User: What surface does this nanobody cover on its target, a PRD domain-containing protein from Enterococcus?

Target: MIEKKLDILKESNVITEETKQFVLSVSKYLMEKQVIDSEEHLDMFLTHLAMADARQKKNEPVAGMDEMILSQIQNDEKLDQSKELWKELSQYSSTEFSADERWFVYMHIINILNKEN

Starting nanobody: QLQLVESGGGLVQPGGSLRLSCEASGFTFDFSYDYWYRQAPGKQRELVAFIFPLGNTRYADSVKGRFTISRDNAKNTVYLQMNSLRPEDTAIYYCAKLLMTPRNSRSYWGKGTPVTVSS

Predicted structure:
């Protein structure tokens, strides 16, 4: 269960309570919309979001995505849908994700959404 | 330090098969993206395949249906099974890993393994 994992991260000072609540809100949203039917894929995405949010709060930049991978993501048919989903999910965060962080988020969402094909 | 070493390349006839291996030494985290790219002389690098941390895969159109990327976490090894090889697949093949950690994200690349598809 993702909440137990988030509690461990919080107790280890990897994330804040605010970050935990952000990720739990995202989890609830995705479950209610039935976007993800794999708990394993959901847990991986939520863990990525927790770590990314923590990086924003600490002003720790992430290295940009490799250009070869970025070009594949930029041409993916699910990119627009992934951006729309992130627009909804990012409302639960008090931080603004950098452009580099958002490309990694889109990559995760695109992978999740391909089950609808 | 994390190092990636490719093996399994060589000379093969058209229609043949090869299995490339990419062994990581050092440490890895659960949040790694693994991929293969190739570069033929005088050509730009081409992404061949990548695999997400939980096993979802993506392929370049030029190799779909012929190549399969897989990963064995117990052996810290990523594979590229290449079937129905064509002369156009001739290139140096590189494996790469993008690690996402709480403190930073960093890419690592191997030295490459040459593959020649020729009669």
């Amino acid at each position: 269960m993702i909440e137990k994992k988030l509690d461990i991260l919080k107790e280890s000072n990897v994330i804040t309570e605010e970050t935990k609540q952000f990720v739990l809100s995202v989890s609830k949203y995705l479950m209610e919309k039935q976007v993800i039917d794999s708990e394993e894929h959901l847990d991986m995405f939520l863990t990525h979001l927790a770590m990314a949010d923590a990086r924003q709060k600490k002003n720790e930049p992430v290295a940009g995505m490799d250009e070869m991978i970025l070009s594949q993501i930029q041409n993916d048919e699910k990119l627009d849908q992934s951006k729309e989903l992130w627009k909804e999910l990012s409302q639960y965060s008090s931080t603004e994700f950098s452009a580099d962080e958002r490309w990694f988020v889109y990559m995760h969402i695109i992978n999740i959404l391909n089950k609808e094909n | 330090q994390l190092q990636l070493v490719e093996s399994g390349g060589g000379l093969v006839q058209p229609g043949g098969s090869l299995r490339l291996s990419c062994e990581a030494s050092g440490f890895t985290f659960d949040f790694s993206y693994d991929y293969w790219y190739r570069q033929a002389p005088g050509k730009q690098r081409e992404l061949v395949a990548f695999i997400f941390p939980l096993g979802n895969t993506r392929y370049a159109d030029s190799v779909k249906g012929r190549f399969t990327i897989s990963r064995d976490n117990a052996k810290n090894t990523v594979y590229l099974q290449m079937n129905s090889l064509r002369p156009e697949d001739t290139a140096i093949y590189y494996c790469a890993k993008l690690l996402m950690t709480p403190r930073n994200s960093r890419s690592y690349w191997g030295k490459g393994t040459p593959v020649t598809v020729s009669s």

Advisor: It covers a mostly helical surface, where the target's nonpolar M44, M51, M68, I69, F104 and M107 lie among polar residues such as H41, D66, Q72 and N111. All structures and binding outcomes here are computed, and none is measured. Numbering is sequential along each chain, not by an antibody scheme. Each round is compared with the parent, the best design so far.

User: Binder L54, in CDR2, rests against target H41. What does the swap L54M do?

Advisor: Predicted affinity holds steady, so the parent stays. Methionine also meets H41, suggesting that either nonpolar side chain suits this spot.

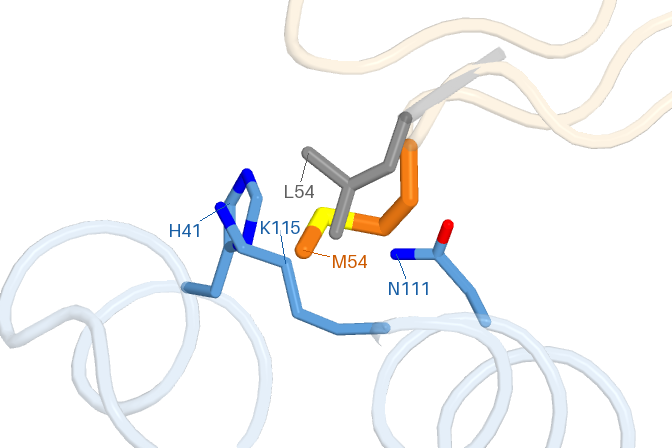
L54M near target H41, N111 and K115, with the old binder overlaid on the new pose (old side chain gray, new orange, target residues blue). The close-ups each come from a single predicted structure, whose polar contacts are dashed; the text follows the consensus of the predictions, so the two can differ.

User: In CDR1, Y35 hydrogen-bonds to target D66 and contacts I69, while CDR2's R58 grazes target D76, I110 and N114. What about Y35N with R58S?

Advisor: This is a far poorer predicted binder and is dropped. It cannot be placed reliably, so its contacts are unknown. Asparagine may be too short to replace tyrosine, but neither swap is isolated.

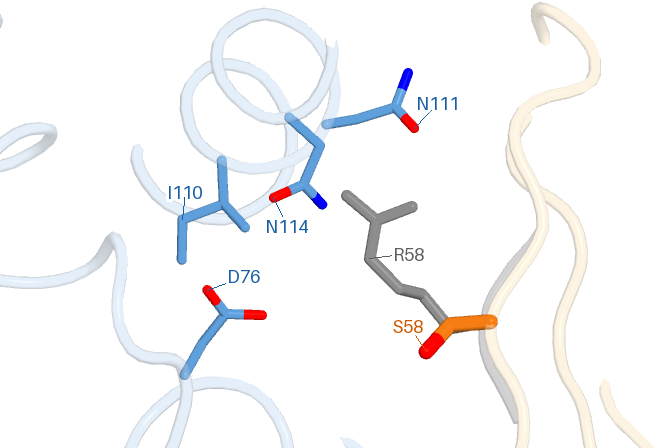
R58S overlaid on the parent's pose, near target D76, I110 and N114.

User: Neither N56 in CDR2 nor S105 in CDR3 touches the target consistently. How do N56I and S105N fare?

Advisor: Predicted affinity is about the same, and neither is kept. I56 meets target H41 and N111, while N105 contacts target V62 and hydrogen-bonds to the P61 backbone. These added contacts bring no evident benefit.

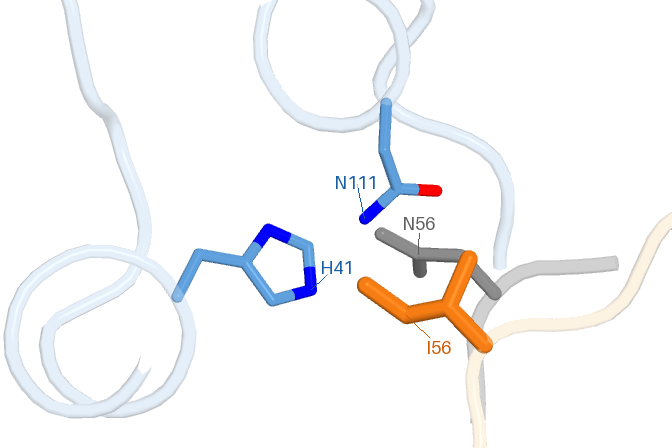
N56I with target H41 and N111.

User: And R58Y alone, where arginine skims target D76, I110 and N114?

Advisor: The parent stays, with predicted affinity essentially unchanged. Tyrosine lies against target Q72 and hydrogen-bonds to it, and binder R45 gains a salt bridge to target D66. One set of contacts may simply substitute for another.

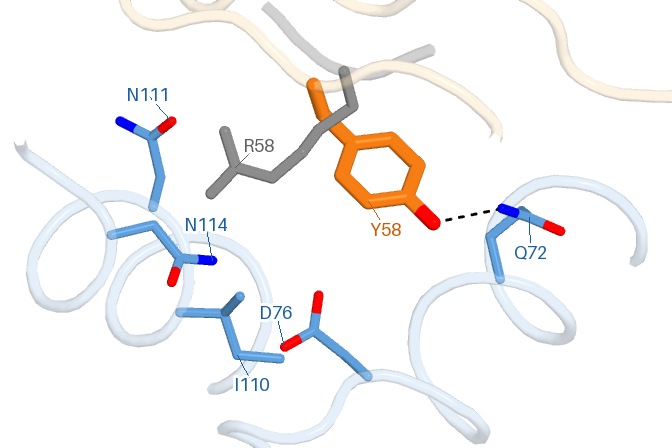
R58Y among target Q72, D76, I110 and N114.

User: D30 in CDR1 and R103 in CDR3 have no lasting target contacts. What follows from D30L with R103Y?

Advisor: Predicted affinity stays level, and both are left behind. L30 still finds no partner. Y103 hydrogen-bonds to target R55 through its own backbone, which needs no particular side chain.

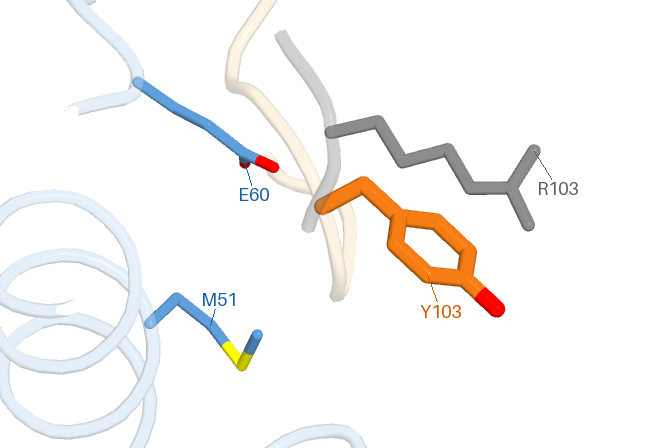
R103Y near target M51 and E60.

User: CDR1's Y33 touches target M107, and CDR3's P102 touches target M51. What about Y33S with P102K?

Advisor: Predicted affinity falls, so the parent remains. No dependable pose emerges. Losing the ring or placing a charge beside nonpolar M51 could be responsible.

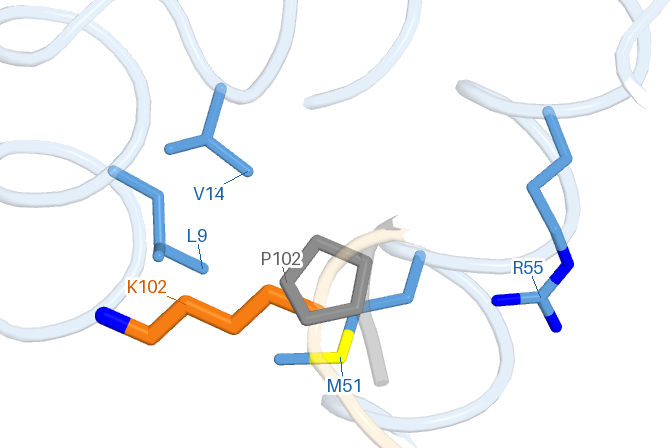
P102K overlaid on the parent's pose, near target L9, M51 and R55.

User: Suppose Y33S, removing that ring from target M107, comes with D30L at the noncontacting position instead?

Advisor: It is a comparable predicted binder and is not kept. S33 only brushes M107, and L30 remains unengaged. The ring seems dispensable here, which points toward P102K as the previous round's problem.

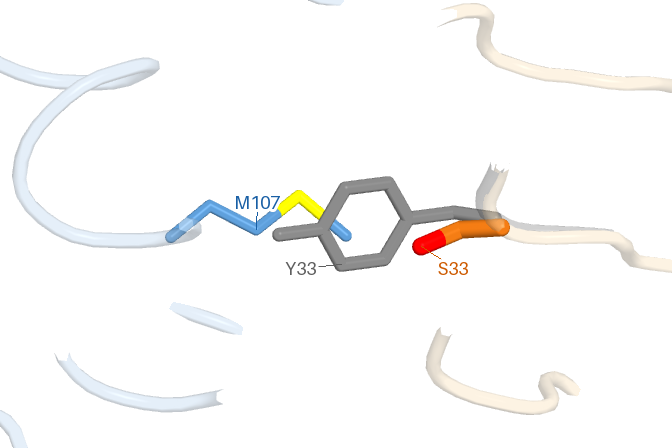
Y33S beside target M107, with the old binder overlaid on the new pose.

User: CDR1's F31 leans on target M44, and R58 lightly touches target D76, I110 and N114. What do F31Y and R58Q do?

Advisor: They leave predicted affinity about where it is, and the parent stands. Y31 keeps M44 and hydrogen-bonds to target H108, while Q58 hydrogen-bonds to target Q72 and D76. The new bonds may only repay the cost of taking polar groups out of water.

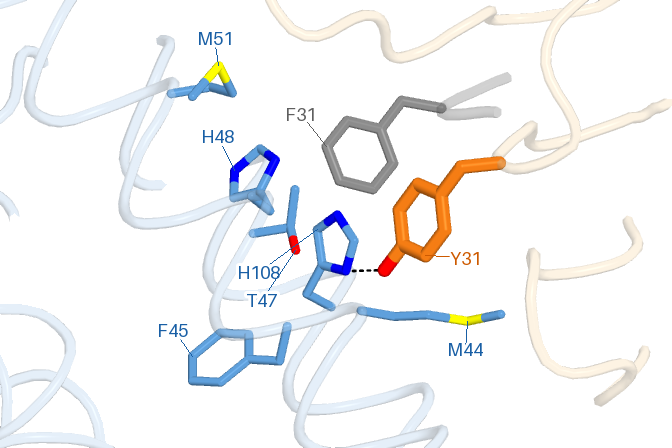
F31Y among target M44, H48 and H108.

User: What about P102F, replacing the proline against target M51?

Advisor: Predicted affinity rises, and this becomes the parent. Phenylalanine keeps M51 and reaches target L9, while binder R45 gains a salt bridge to target D66. The larger ring probably covers this nonpolar patch more fully, which also fits lysine being unwelcome.

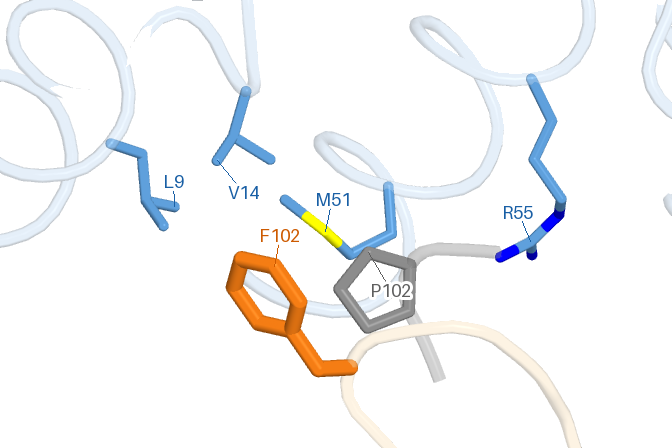
P102F with target L9, V14, M51 and R55.

User: In this parent, CDR3's M100 sits against target F104 and H108. How does M100R fare?

Advisor: Predicted affinity falls sharply, and the swap is discarded. There is no trustworthy pose to inspect, but a bulky, positive side chain plausibly fits badly against those rings.

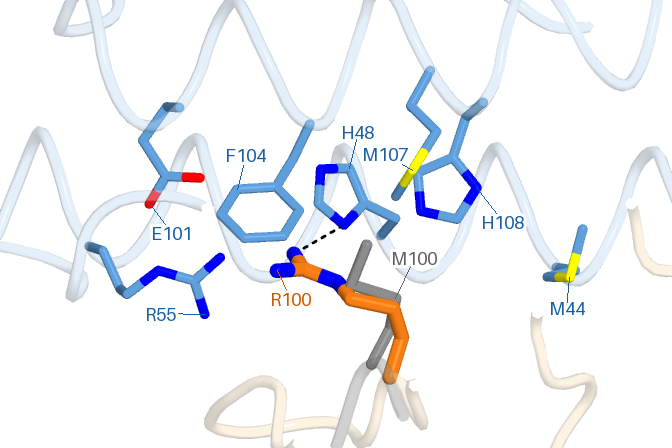
M100R near target H48, F104, M107 and H108.

User: CDR2's P53 contacts target N111, and R58 now meets target Q72 and forms a salt bridge with D76. What about P53I with R58K?

Advisor: The pair makes a much poorer predicted binder and is rejected. K58 keeps the salt bridge, but I53 and binder L54 now meet target M44. The L54 backbone bond to target N111 is lost, as are binder N56's contact with target N114 and R45's bridge to target D66. Removing proline may reshape CDR2, though lysine could contribute.

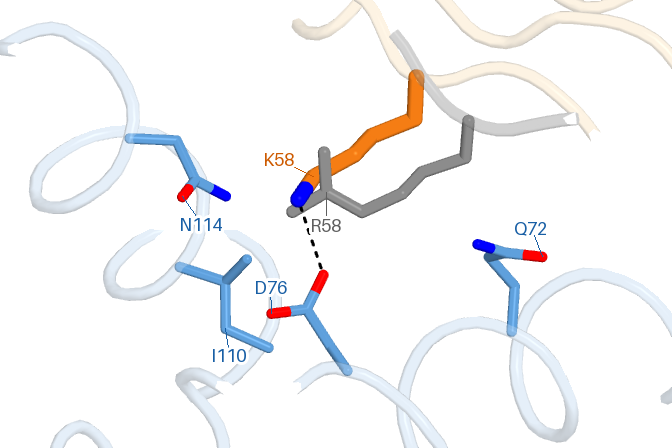
R58K with target Q72, D76, I110 and N114.

User: Y33 now contacts target M107 and hydrogen-bonds to H108, while M100 touches target F104 and H108. What do Y33K and M100L do?

Advisor: Predicted affinity falls steeply, leaving the parent in place. The binder shifts, with K33 hydrogen-bonding to target Q72 and L100 lying against target M107 and H108. The R45 salt bridge and L54 backbone bond disappear. Lysine may favor more polar surroundings and move the interface, but the two swaps cannot be separated.

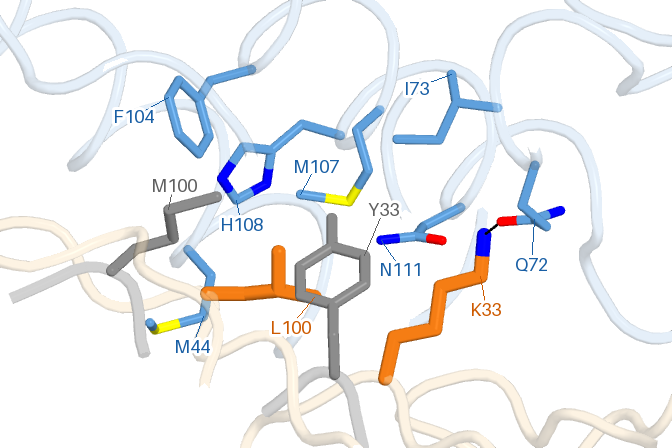
M100L and Y33K among target Q72, F104, M107 and H108.

User: With Y33 against target M107 and H108, and F102 spanning target L9 and M51, what about Y33W plus F102V?

Advisor: This is a poorer predicted binder, so neither carries forward. Tryptophan keeps both neighbors but loses the H108 hydrogen bond, and valine reaches only M51. Either loss could matter.

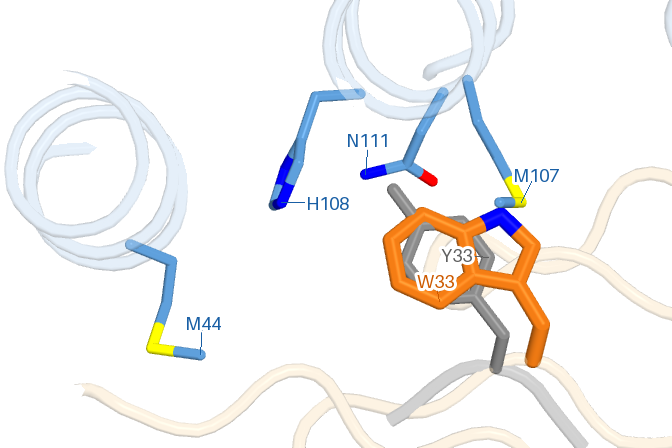
Y33W with target M44, M107, H108 and N111.

User: Binder N56 now touches target N114 and hydrogen-bonds to the E116 backbone. What does N56G do?

Advisor: It gives a better predicted binder, the new parent. Glycine only grazes N114, which now hydrogen-bonds to binder R58, and binder L98 loses target F104. The contacts do not readily explain the gain; glycine may let CDR2 turn with less strain.

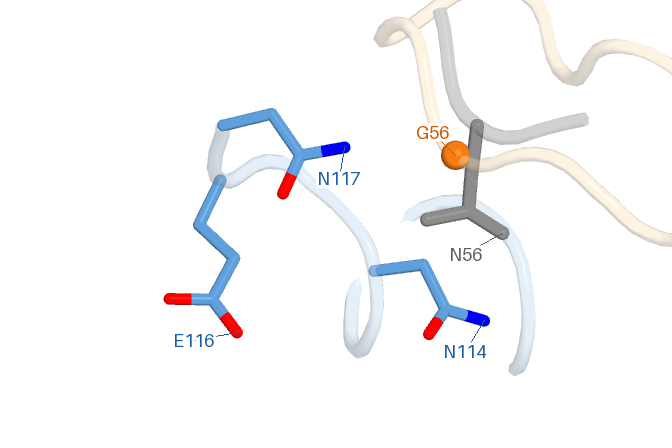
N56G near target N114, E116 and N117.

User: F31 rests on target M44, and S105 now meets target F104. How about F31N with S105I?

Advisor: Predicted affinity rises, and both join the parent. N31 keeps M44, while I105 touches target H48 as well as F104. Binder Y33, L47 and M100 gain target M44, I69 and H48 respectively, although F102 loses target M51. Isoleucine's added nonpolar surface may help, but the credit belongs to the pair.

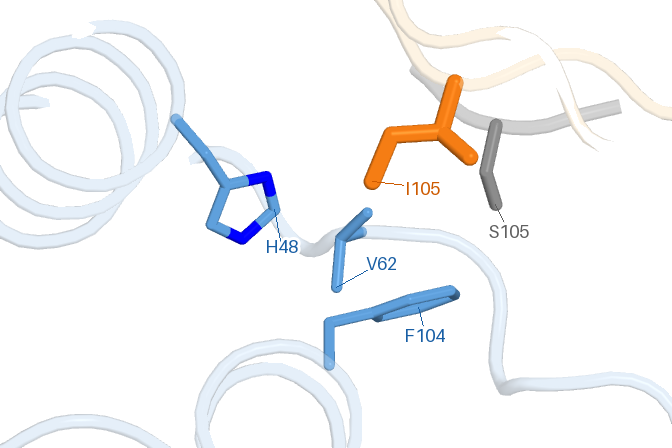
S105I with target H48, V62 and F104.

User: R58 contacts target Q72 and pairs with D76, while M100 lies against target H48 and H108. What about R58P with M100D?

Advisor: The variant is a better predicted binder and becomes the parent. P58 keeps Q72 without the salt bridge, and D100 hydrogen-bonds to both histidines. Binder Y35 gains a hydrogen bond to target D66, R45 switches from target D66 to E67, and L47 and F102 lose target I69 and L9 respectively. A short carboxylate plausibly suits the histidines where arginine does not, though neither swap is tested alone.

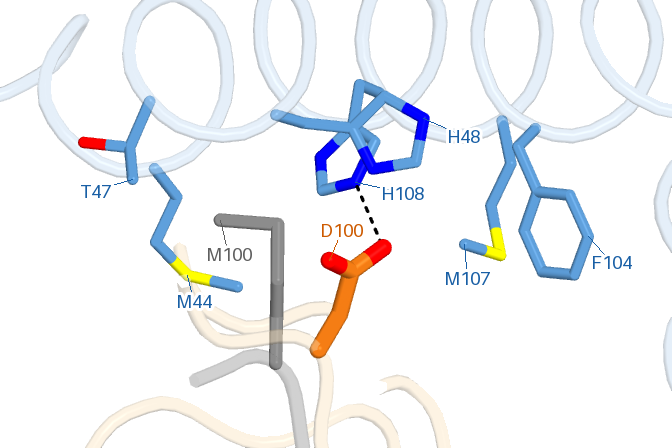
M100D among target H48, F104, M107 and H108.

User: Which design is best overall?

Advisor: That last parent, carrying F31N, N56G, R58P, M100D, P102F and S105I, is a far better predicted binder than the start, and its interface is modelled with confidence.

Its sequence: QLQLVESGGGLVQPGGSLRLSCEASGFTFDNSYDYWYRQAPGKQRELVAFIFPLGGTPYADSVKGRFTISRDNAKNTVYLQMNSLRPEDTAIYYCAKLLDTFRNIRSYWGKGTPVTVSS

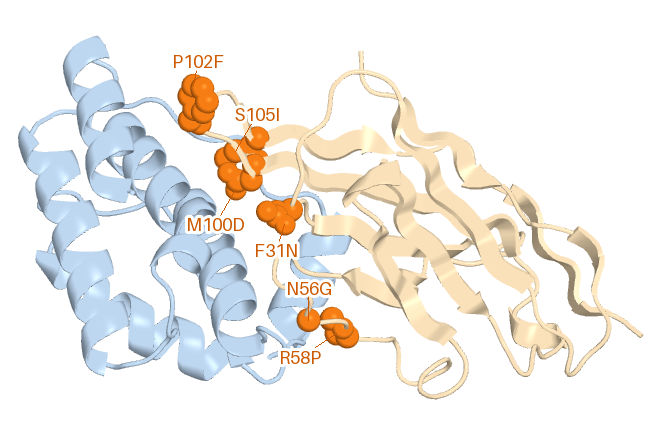
The whole final complex, with the target pale blue, the binder pale orange and side chains that differ from the start as orange spheres.

User: What does this target want from a binder?

Advisor: The predictions favor broad nonpolar coverage with well-placed polar partners. Binder Y35, F50 and framework Y37, R45 and L47 cover the target's M68, I69 and Q72 region, with Y35 bonding to D66 and R45 to E67. Binder F52, P53 and L54 surround target N111, while Y33 and L98 cover target M107.

In CDR3, they favor an aromatic ring at 102 near target M51 and, on evidence from paired swaps, a small acid at 100 between the histidines and a nonpolar side chain at 105 against target F104. Glycine suits binder position 56, while 30, 31 and 58 appear more permissive.

They disfavor arginine at 100 and, less certainly, lysine at 33 or 102 and the loss of Y35 or P53. Extra contacts alone are no promise of higher predicted affinity.